Student: The target is a nucleotidyltransferase domain-containing protein from an Actinomycetes bacterium, possibly just one domain of it.

Target: MEIAFGPVPLLKAAFEHISGVEAAAIFGSWAHRTLGRPGAPPADIDVLVVGTPDPAQIYDACSRVGATLRRQVNPTILTSHEWNQRTPFLDEVRRGGLLAIAGNLDEDSKE

Starting minibinder: PVYAFIKHVEDYRITVVIMPKKKDGKLTLNVHVQVVPSDDADYAEIMKEARKLVAEAIEEVLKAQ

Predicted starting complex, target first:
């Protein structure tokens, strides 16, 4: 039986015990494939983490999940202030689509 | 254990994470460097500070082994 061992459930479980994670999502090619865009199978899983977590805890969690999935899991860690800035990179991350892991990254949210 | 080193500079923040792994008598250090620049950050200055932080971080991790 294929149980929910995909990147979203595994990262959600791994991040639940890390203080300071306000929101998290998968972006990049993995998100694009999951959202139905065609392309080559993604080699890496790009993860956005927003908040003030200890980077050591985030990288350790991503390393453990990556070992289970046999894929590199690459975190990008931003504060809420940094995520709210308008840069070409962040605009592309927003435009390209996100797979939510935790919290809410929607700019229109009242949260 | 995983080690994190953070340096804040006026227009950017540098994070170095080092993940040591001992296997079969070999020590491997996986080094990750993230720079969160503000707009207009000086790339040459960023690289200079990043190299310095990485070197210091590696030395600290190796002492801990």
């Amino acid at each position: 039986m294929e149980i929910a061992f995909g990147p979203v459930p595994l990262l959600k479980a791994a991040f639940e015990h890390i203080s300071g994670v306000e929101a998290a999502a998968i972006f990049g090619s993995w998100a694009h494939r999951t959202l139905g865009r065609p392309g080559a199978p993604p080699a890496d899983i790009d993860v956005l983490v927003v908040g003030t977590p200890d980077p050591a805890q985030i990288y350790d969690a991503c390393s453990r999940v990556g070992a289970t999935l046999r894929r590199q899991v690459n975190p990008t860690i931003l504060t809420s202030h940094e995520w709210n800035q308008r840069t070409p990179f962040l605009d592309e991350v927003r435009r390209g689509g996100l797979l939510a892991i935790a919290g809410n990254l929607d700019e229109d949210s009242k949260e | 254990p995983v080690y994190a080193f953070i340096k804040h500079v006026e227009d950017y923040r540098i994070t170095v994470v080092i993940m040591p792994k001992k296997k079969d008598g070999k020590l491997t250090l996986n080094v990750h460097v993230q720079v969160v620049p503000s707009d207009d950050a000086d790339y040459a200055e960023i690289m200079k500070e990043a190299r310095k932080l990485v070197a210091e971080a590696i030395e600290e991790v190796l002492k801990a082994q």

Tutor: All structures and binding outcomes here come from computation, not measurement.

Student: What does Y3H/A4L do? On the binder's first strand, Tyr3 grazes target Ala56, while Ala4 rests against target Pro55 and Ala56.

Tutor: It is predicted to impair binding severely, leaving no reliable pose. Leucine may be too bulky to lie against that target helix, though His3 could also contribute. The starting design remains our reference.

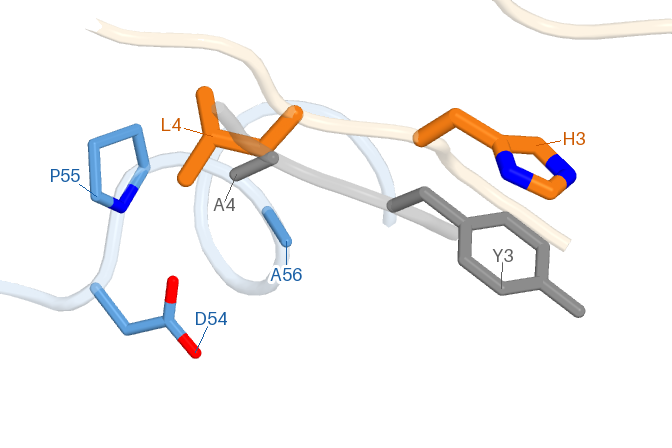
Y3H/A4L near target Asp54, Pro55 and Ala56, with old side chains gray, new ones orange and target residues blue. In every panel, a dashed line is a polar contact in that particular model; the text counts only contacts that most of the models share.

Student: What about Y3V/I6H? Ile6, on the same strand, touches target Pro55.

Tutor: This is computed to be highly unfavorable, with no dependable placement. Histidine may suit proline's nonpolar ring less well, but losing Tyr3 could also matter.

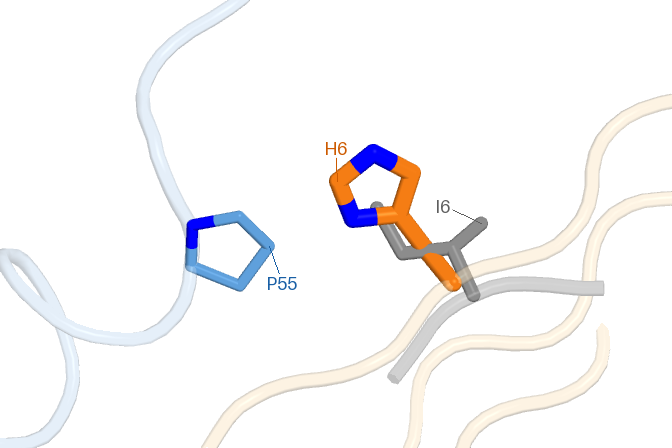
I6H beside target Pro55.

Student: In V2T/H32F, the binder's loop residue Val2 touches target Ala56 and Asp60, and third-strand His32 meets target Tyr59.

Tutor: The pair is predicted to improve binding and becomes the reference. Thr2 keeps valine's contacts and adds a hydrogen bond to Asp60, while Phe32 lies against Tyr59. A hydroxyl suits a carboxylate and aromatic rings pack well together, so either could help.

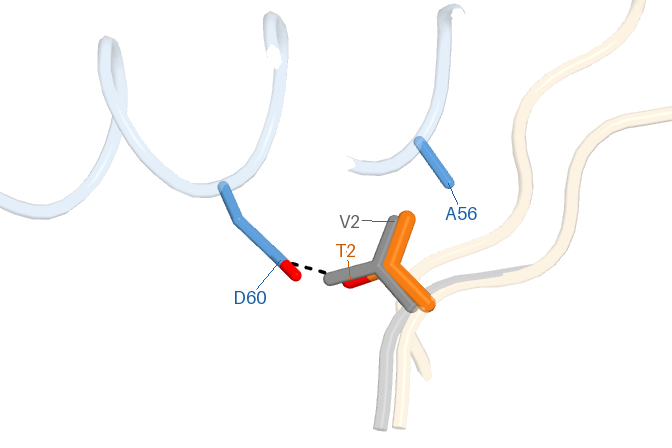
V2T with target Ala56 and Asp60.

Student: And R13D/D39G? Second-strand Arg13 forms a salt bridge with target Glu82 and hydrogen-bonds to target Ile77's backbone. The binder's loop residue Asp39 has no consistent contact.

Tutor: Binding is predicted to weaken greatly, and the pose becomes uncertain. Aspartate would bring negative charge toward Glu82, a plausible cause, although glycine may also loosen the loop.

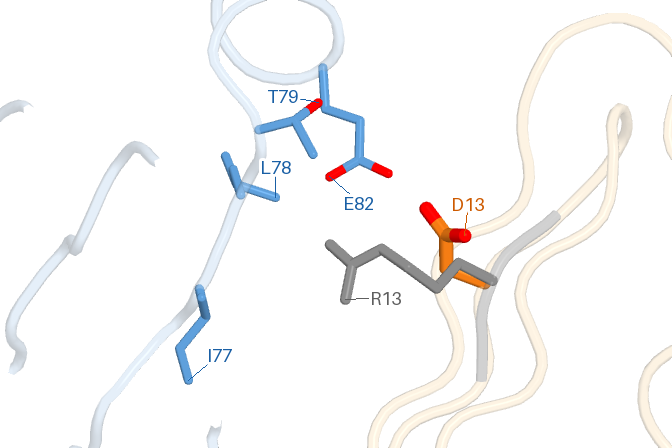
R13D overlaid on the reference pose, near target Ile77 and Glu82.

Student: R13V/F32W replaces that same arginine, along with the phenylalanine against target Tyr59.

Tutor: The design is predicted to bind far more weakly, without a convincing pose. Valine cannot supply arginine's polar interactions, and tryptophan may crowd Tyr59.

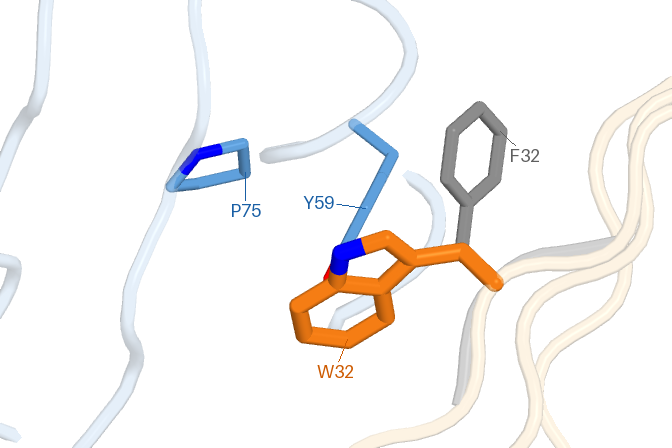
F32W overlaid on the reference pose, near target Tyr59 and Pro75.

Student: How does A4Q/R13M fare, changing the alanine against target Pro55 and Ala56 and the arginine paired with target Glu82?

Tutor: It is predicted to be very harmful, and no trustworthy complex emerges. Methionine is long but uncharged, so it cannot form the salt bridge. Glutamine may also be too large for alanine's place.

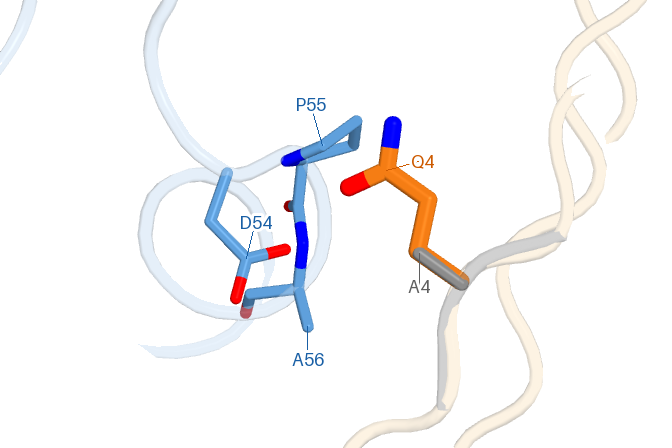
A4Q overlaid on the reference pose, near target Pro55 and Ala56.

Student: With H8T/T15I, first-strand His8 has no regular target contact, and second-strand Thr15 touches target Pro55.

Tutor: This is predicted to strengthen binding, so both mutations enter the reference. Ile15 still meets Pro55, and Thr8 stays clear of the target. Binder Gln34 gains contact with target Thr76, and binder Asp39 with target Pro88. Isoleucine probably offers proline a better nonpolar surface, though its effect is not isolated.

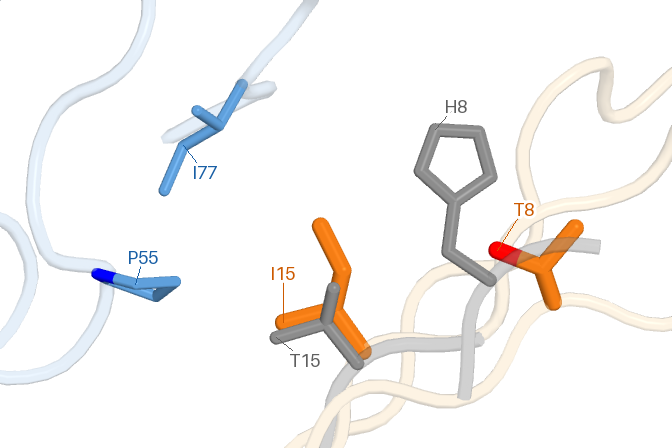
H8T/T15I, with target Pro55 and Ile77.

Student: What happens with I6R/D39E? Ile6 touches target Pro55, while Asp39 now hydrogen-bonds to target Thr87 and contacts Pro88 and Phe89.

Tutor: The combination is computed to be unfavorable. Arg6 keeps the Pro55 contact and forms a salt bridge with target Asp54, and binder Gln34 gains contact with target Ile77. However, Glu39 only brushes target Arg86. Losing aspartate's contacts may outweigh the gains, since an exposed salt bridge often adds little.

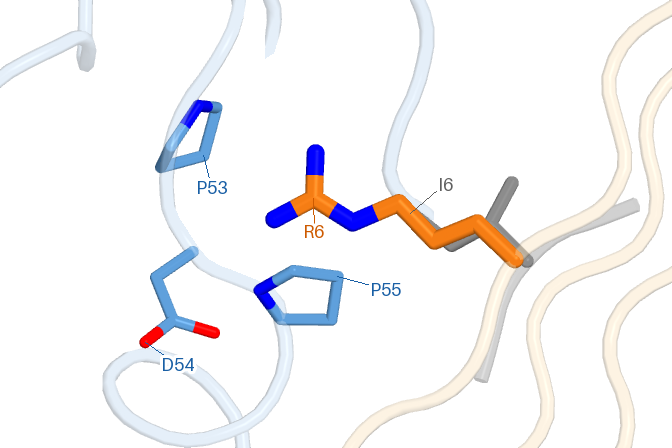
I6R near target Asp54 and Pro55.

Student: K48R/E49A alters the binder's helix, where neither Lys48 nor Glu49 consistently touches the target.

Tutor: It is predicted to be harmless but no improvement, so the reference stays. The new side chains make no steady contact either, which probably explains it.

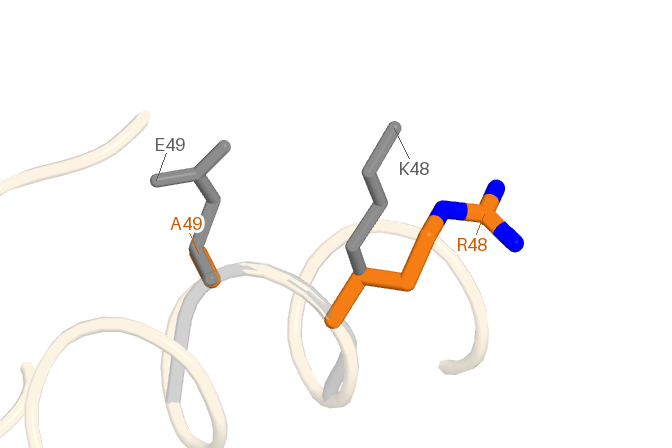
K48R/E49A, with no target residue close enough to draw.

Student: And A4I/R13E, at the alanine against target Pro55 and Ala56 and the arginine bridging to target Glu82?

Tutor: This is predicted to impair binding heavily, with no reliable pose. Glu13 would likely repel Glu82, and Ile4 may push the strand away from the target helix.

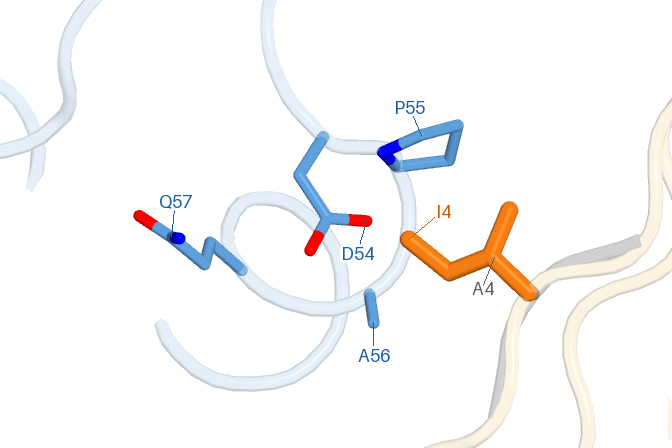
A4I overlaid on the reference pose, near target Pro55 and Ala56.

Student: In T2F/I15D, Thr2 touches target Ala56 and hydrogen-bonds to Asp60, while Ile15 lies against target Pro55.

Tutor: Much weaker binding is predicted, and the binder's placement is uncertain. Phenylalanine lacks the hydroxyl for Asp60, and aspartate would put a charge against a nonpolar ring. Either could be costly.

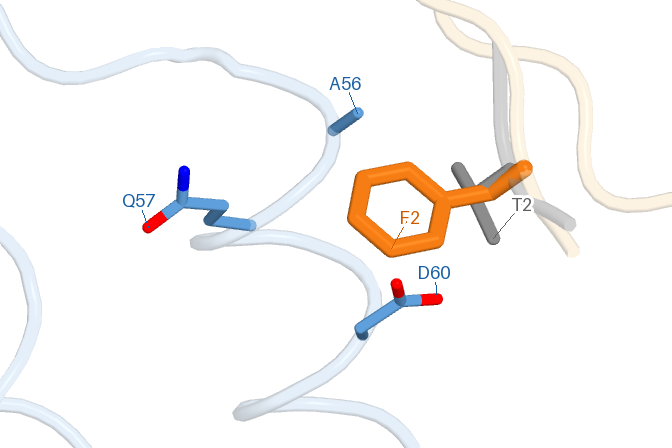
T2F overlaid on the reference pose, near target Ala56 and Asp60.

Student: What about A4V/V17I/V36D? Ala4 meets target Pro55 and Ala56, second-strand Val17 meets Pro55 and Tyr59, and third-strand Val36 meets target Leu78 and Glu82.

Tutor: It is computed to be strongly unfavorable, with no credible pose. Val4 and Ile17 might overfill the space around Pro55, while Asp36 would place one acid beside another.

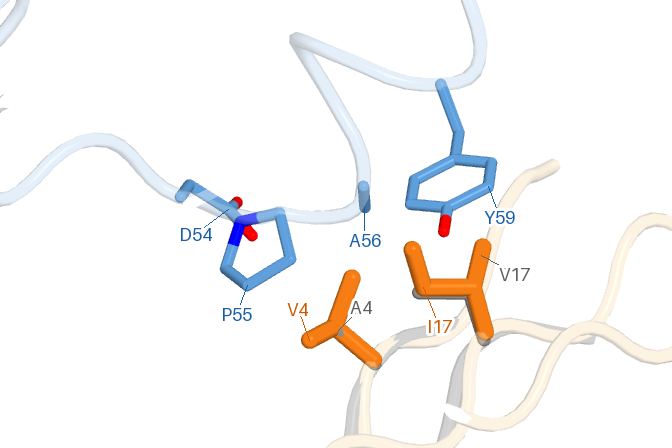
A4V/V17I overlaid on the reference pose, near target Pro55, Ala56 and Tyr59.

Student: A4G/I15V/F32Y changes Ala4 and Ile15, both against target Pro55, and Phe32 against target Tyr59.

Tutor: It is predicted to weaken binding sharply. Gly4 hardly reaches Pro55 and Ala56, and binder Asp39 loses target Pro88, though Val15 and Tyr32 keep their partners. Trimming side chains may leave Pro55 poorly covered, and glycine may destabilize the strand.

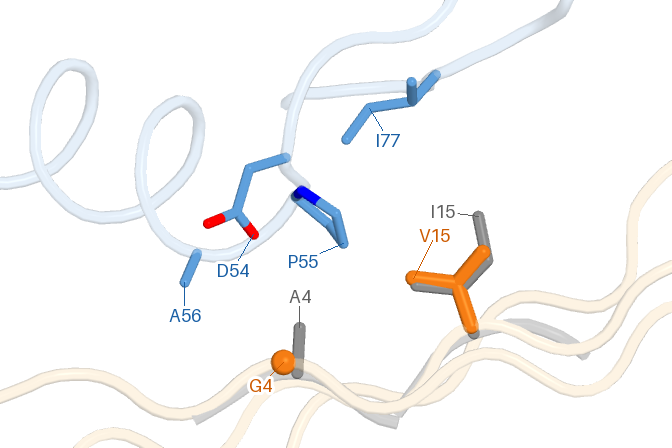
A4G/I15V near target Pro55 and Ala56.

Student: And I15K/V36S/S38N? Ile15 touches target Pro55, Val36 touches target Leu78 and Glu82, and the binder's loop residue Ser38 grazes target Phe89.

Tutor: These are predicted to be very harmful together, leaving no dependable pose. Lysine's charge probably suits Pro55 poorly, and serine offers less packing surface than valine.

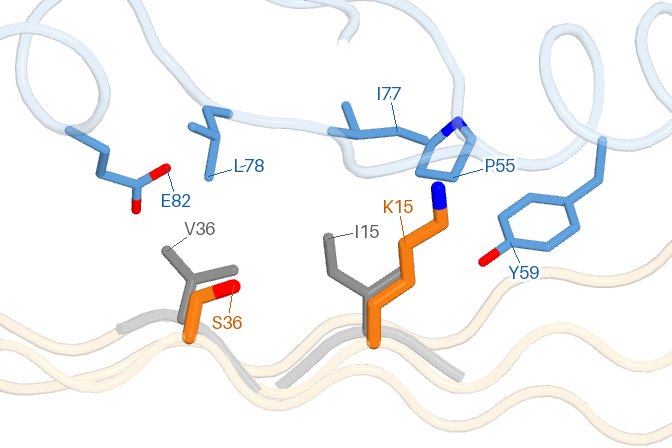
I15K/V36S overlaid on the reference pose, near target Pro55, Leu78 and Glu82.

Student: V9A/V36T/S38N changes the same Val36 and Ser38, plus first-strand Val9, which has no steady target contact.

Tutor: The design is predicted to bind more tightly and becomes the reference. Thr36 touches Glu82 but no longer Leu78, Asn38 brushes target Gln85, and Ala9 makes no steady contact. Binder Gln34 gains target Ile77, while Asp39 loses Pro88. Threonine keeps valine's branched shape and may suit an acidic neighbor better, but the contacts do not clearly explain the gain.

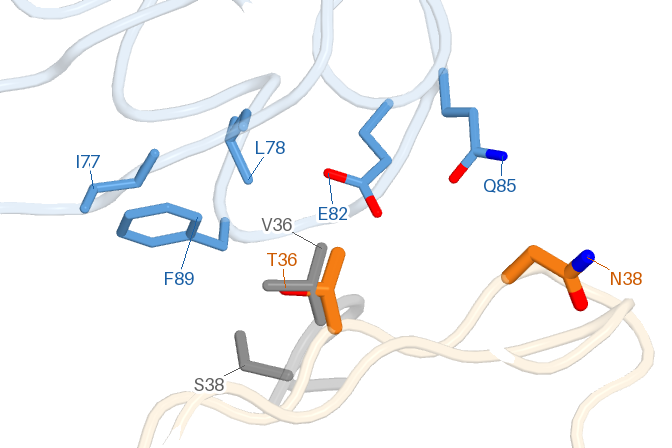
V36T/S38N near target Leu78, Glu82, Gln85 and Phe89.

Student: What does A4P/R13E do? Ala4 still meets target Pro55 and Ala56, and Arg13 engages target Glu82 and the Ile77 backbone.

Tutor: It is predicted to impair binding drastically, with no convincing pose. Proline lacks the backbone NH used in strand pairing and may distort the sheet, while glutamate again reverses the charge facing Glu82.

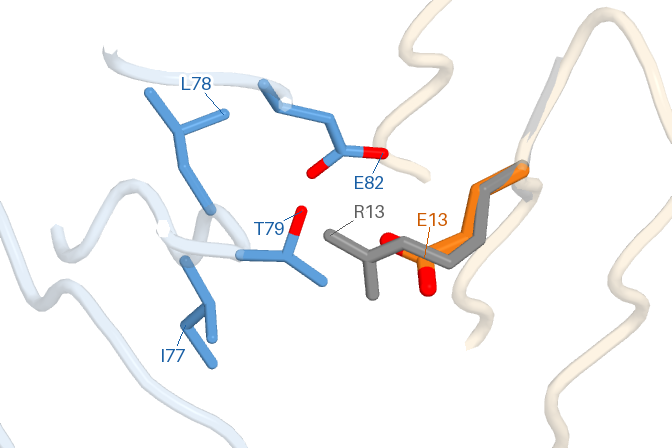
R13E overlaid on the reference pose, near target Ile77 and Glu82.

Student: How about I6T/F32H, where Ile6 contacts target Pro55 and Phe32 contacts target Tyr59?

Tutor: Predicted binding is essentially unchanged, and we keep the reference. Thr6 only grazes Pro55, while His32 still lies against Tyr59. Both positions seem to have some latitude, which suggests phenylalanine was not essential to the earlier V2T/H32F gain.

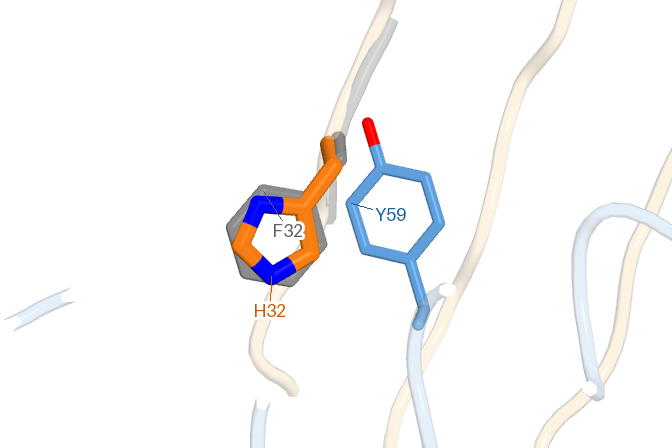
F32H beside target Tyr59.

Student: In R13K/M19A/D39H, Arg13 engages target Glu82 and Ile77, second-strand Met19 touches target Tyr59, and Asp39 grazes target Arg86.

Tutor: This is computed to be very unfavorable. Lys13 keeps the salt bridge but loses the hydrogen bond to Ile77's backbone. Ala19 still touches Tyr59, His39 has no steady partner, and binder Phe32 gains target Pro75. Positive charge alone may not replace arginine, although alanine's smaller surface could also explain the loss.

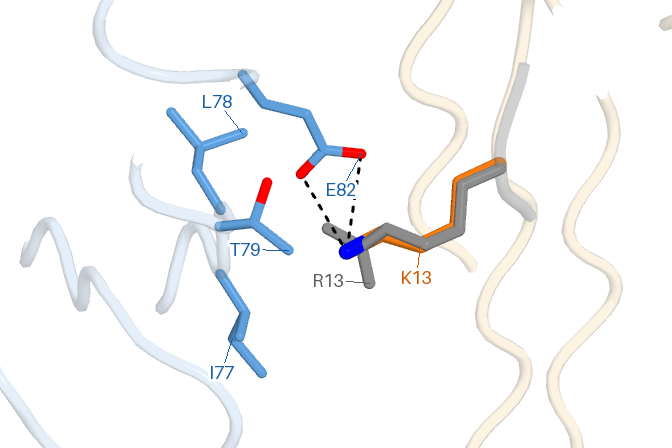
R13K near target Ile77 and Glu82.

Student: And M19E/F32L? Both Met19 and Phe32 rest against target Tyr59.

Tutor: The pair is predicted to weaken binding greatly. Glu19 touches and hydrogen-bonds to Tyr59 but sits near the like-charged target Asp60. Leu32 leaves Tyr59 and just brushes target Pro75. Binder Thr2 gains contact with Tyr59, and Asn38 hydrogen-bonds to target Gln85, but repulsion and lost ring packing probably outweigh these additions.

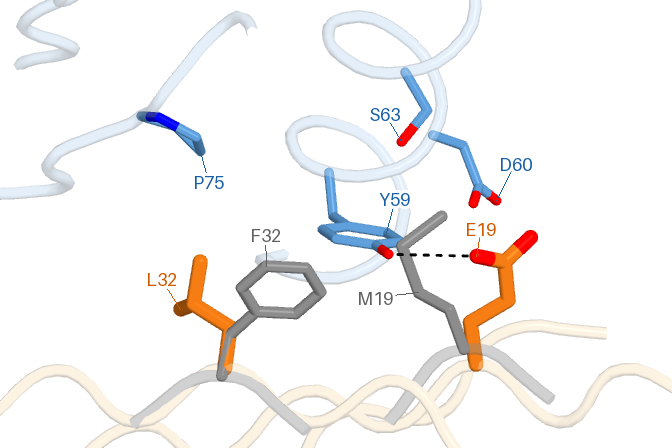
M19E/F32L near target Tyr59, Asp60 and Pro75.

Student: Which design is best overall?

Tutor: The one carrying V2T/H8T/V9A/T15I/H32F/V36T/S38N. It is predicted to bind far more tightly than the starting design, with a confidently modelled interface.

Final minibinder: PTYAFIKTAEDYRIIVVIMPKKKDGKLTLNVFVQVTPNDDADYAEIMKEARKLVAEAIEEVLKAQ

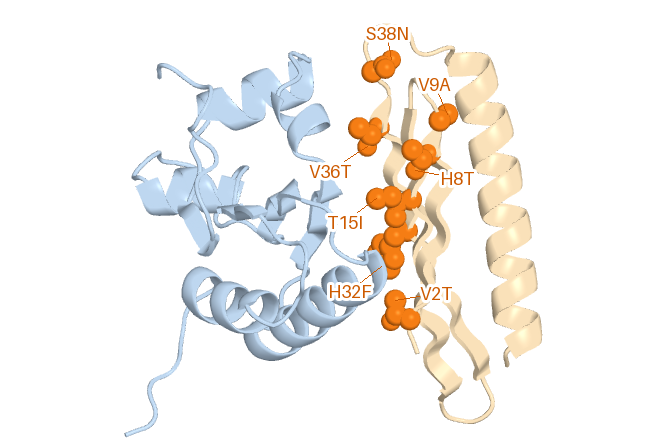
The whole final complex, with the target pale blue, the binder pale orange and side chains that differ from the start as orange spheres.

Student: So what does this target want from a binder?

Tutor: The predictions favor a sheet that covers target Pro55, Ala56 and Tyr59 with closely fitting, mostly nonpolar side chains. On the binder, that means a small alanine at 4, isoleucine at 15, valine at 17, methionine at 19, and a phenylalanine or histidine ring at 32. Position 6 appears to accept isoleucine or threonine.

Around that patch, they favor binder Thr2 hydrogen-bonding to target Asp60, Arg13 reaching target Glu82 and the Ile77 backbone, Gln34 bonding to that same backbone, and Thr36 beside Glu82.

They disfavor replacing Ala4 or Arg13, putting charge at 15, and placing acids at 19 or 36, near the target's own acids. Because mutations always came in groups, these preferences are inferences, best supported at positions 4 and 13, where every design with a replacement is predicted to bind much more weakly.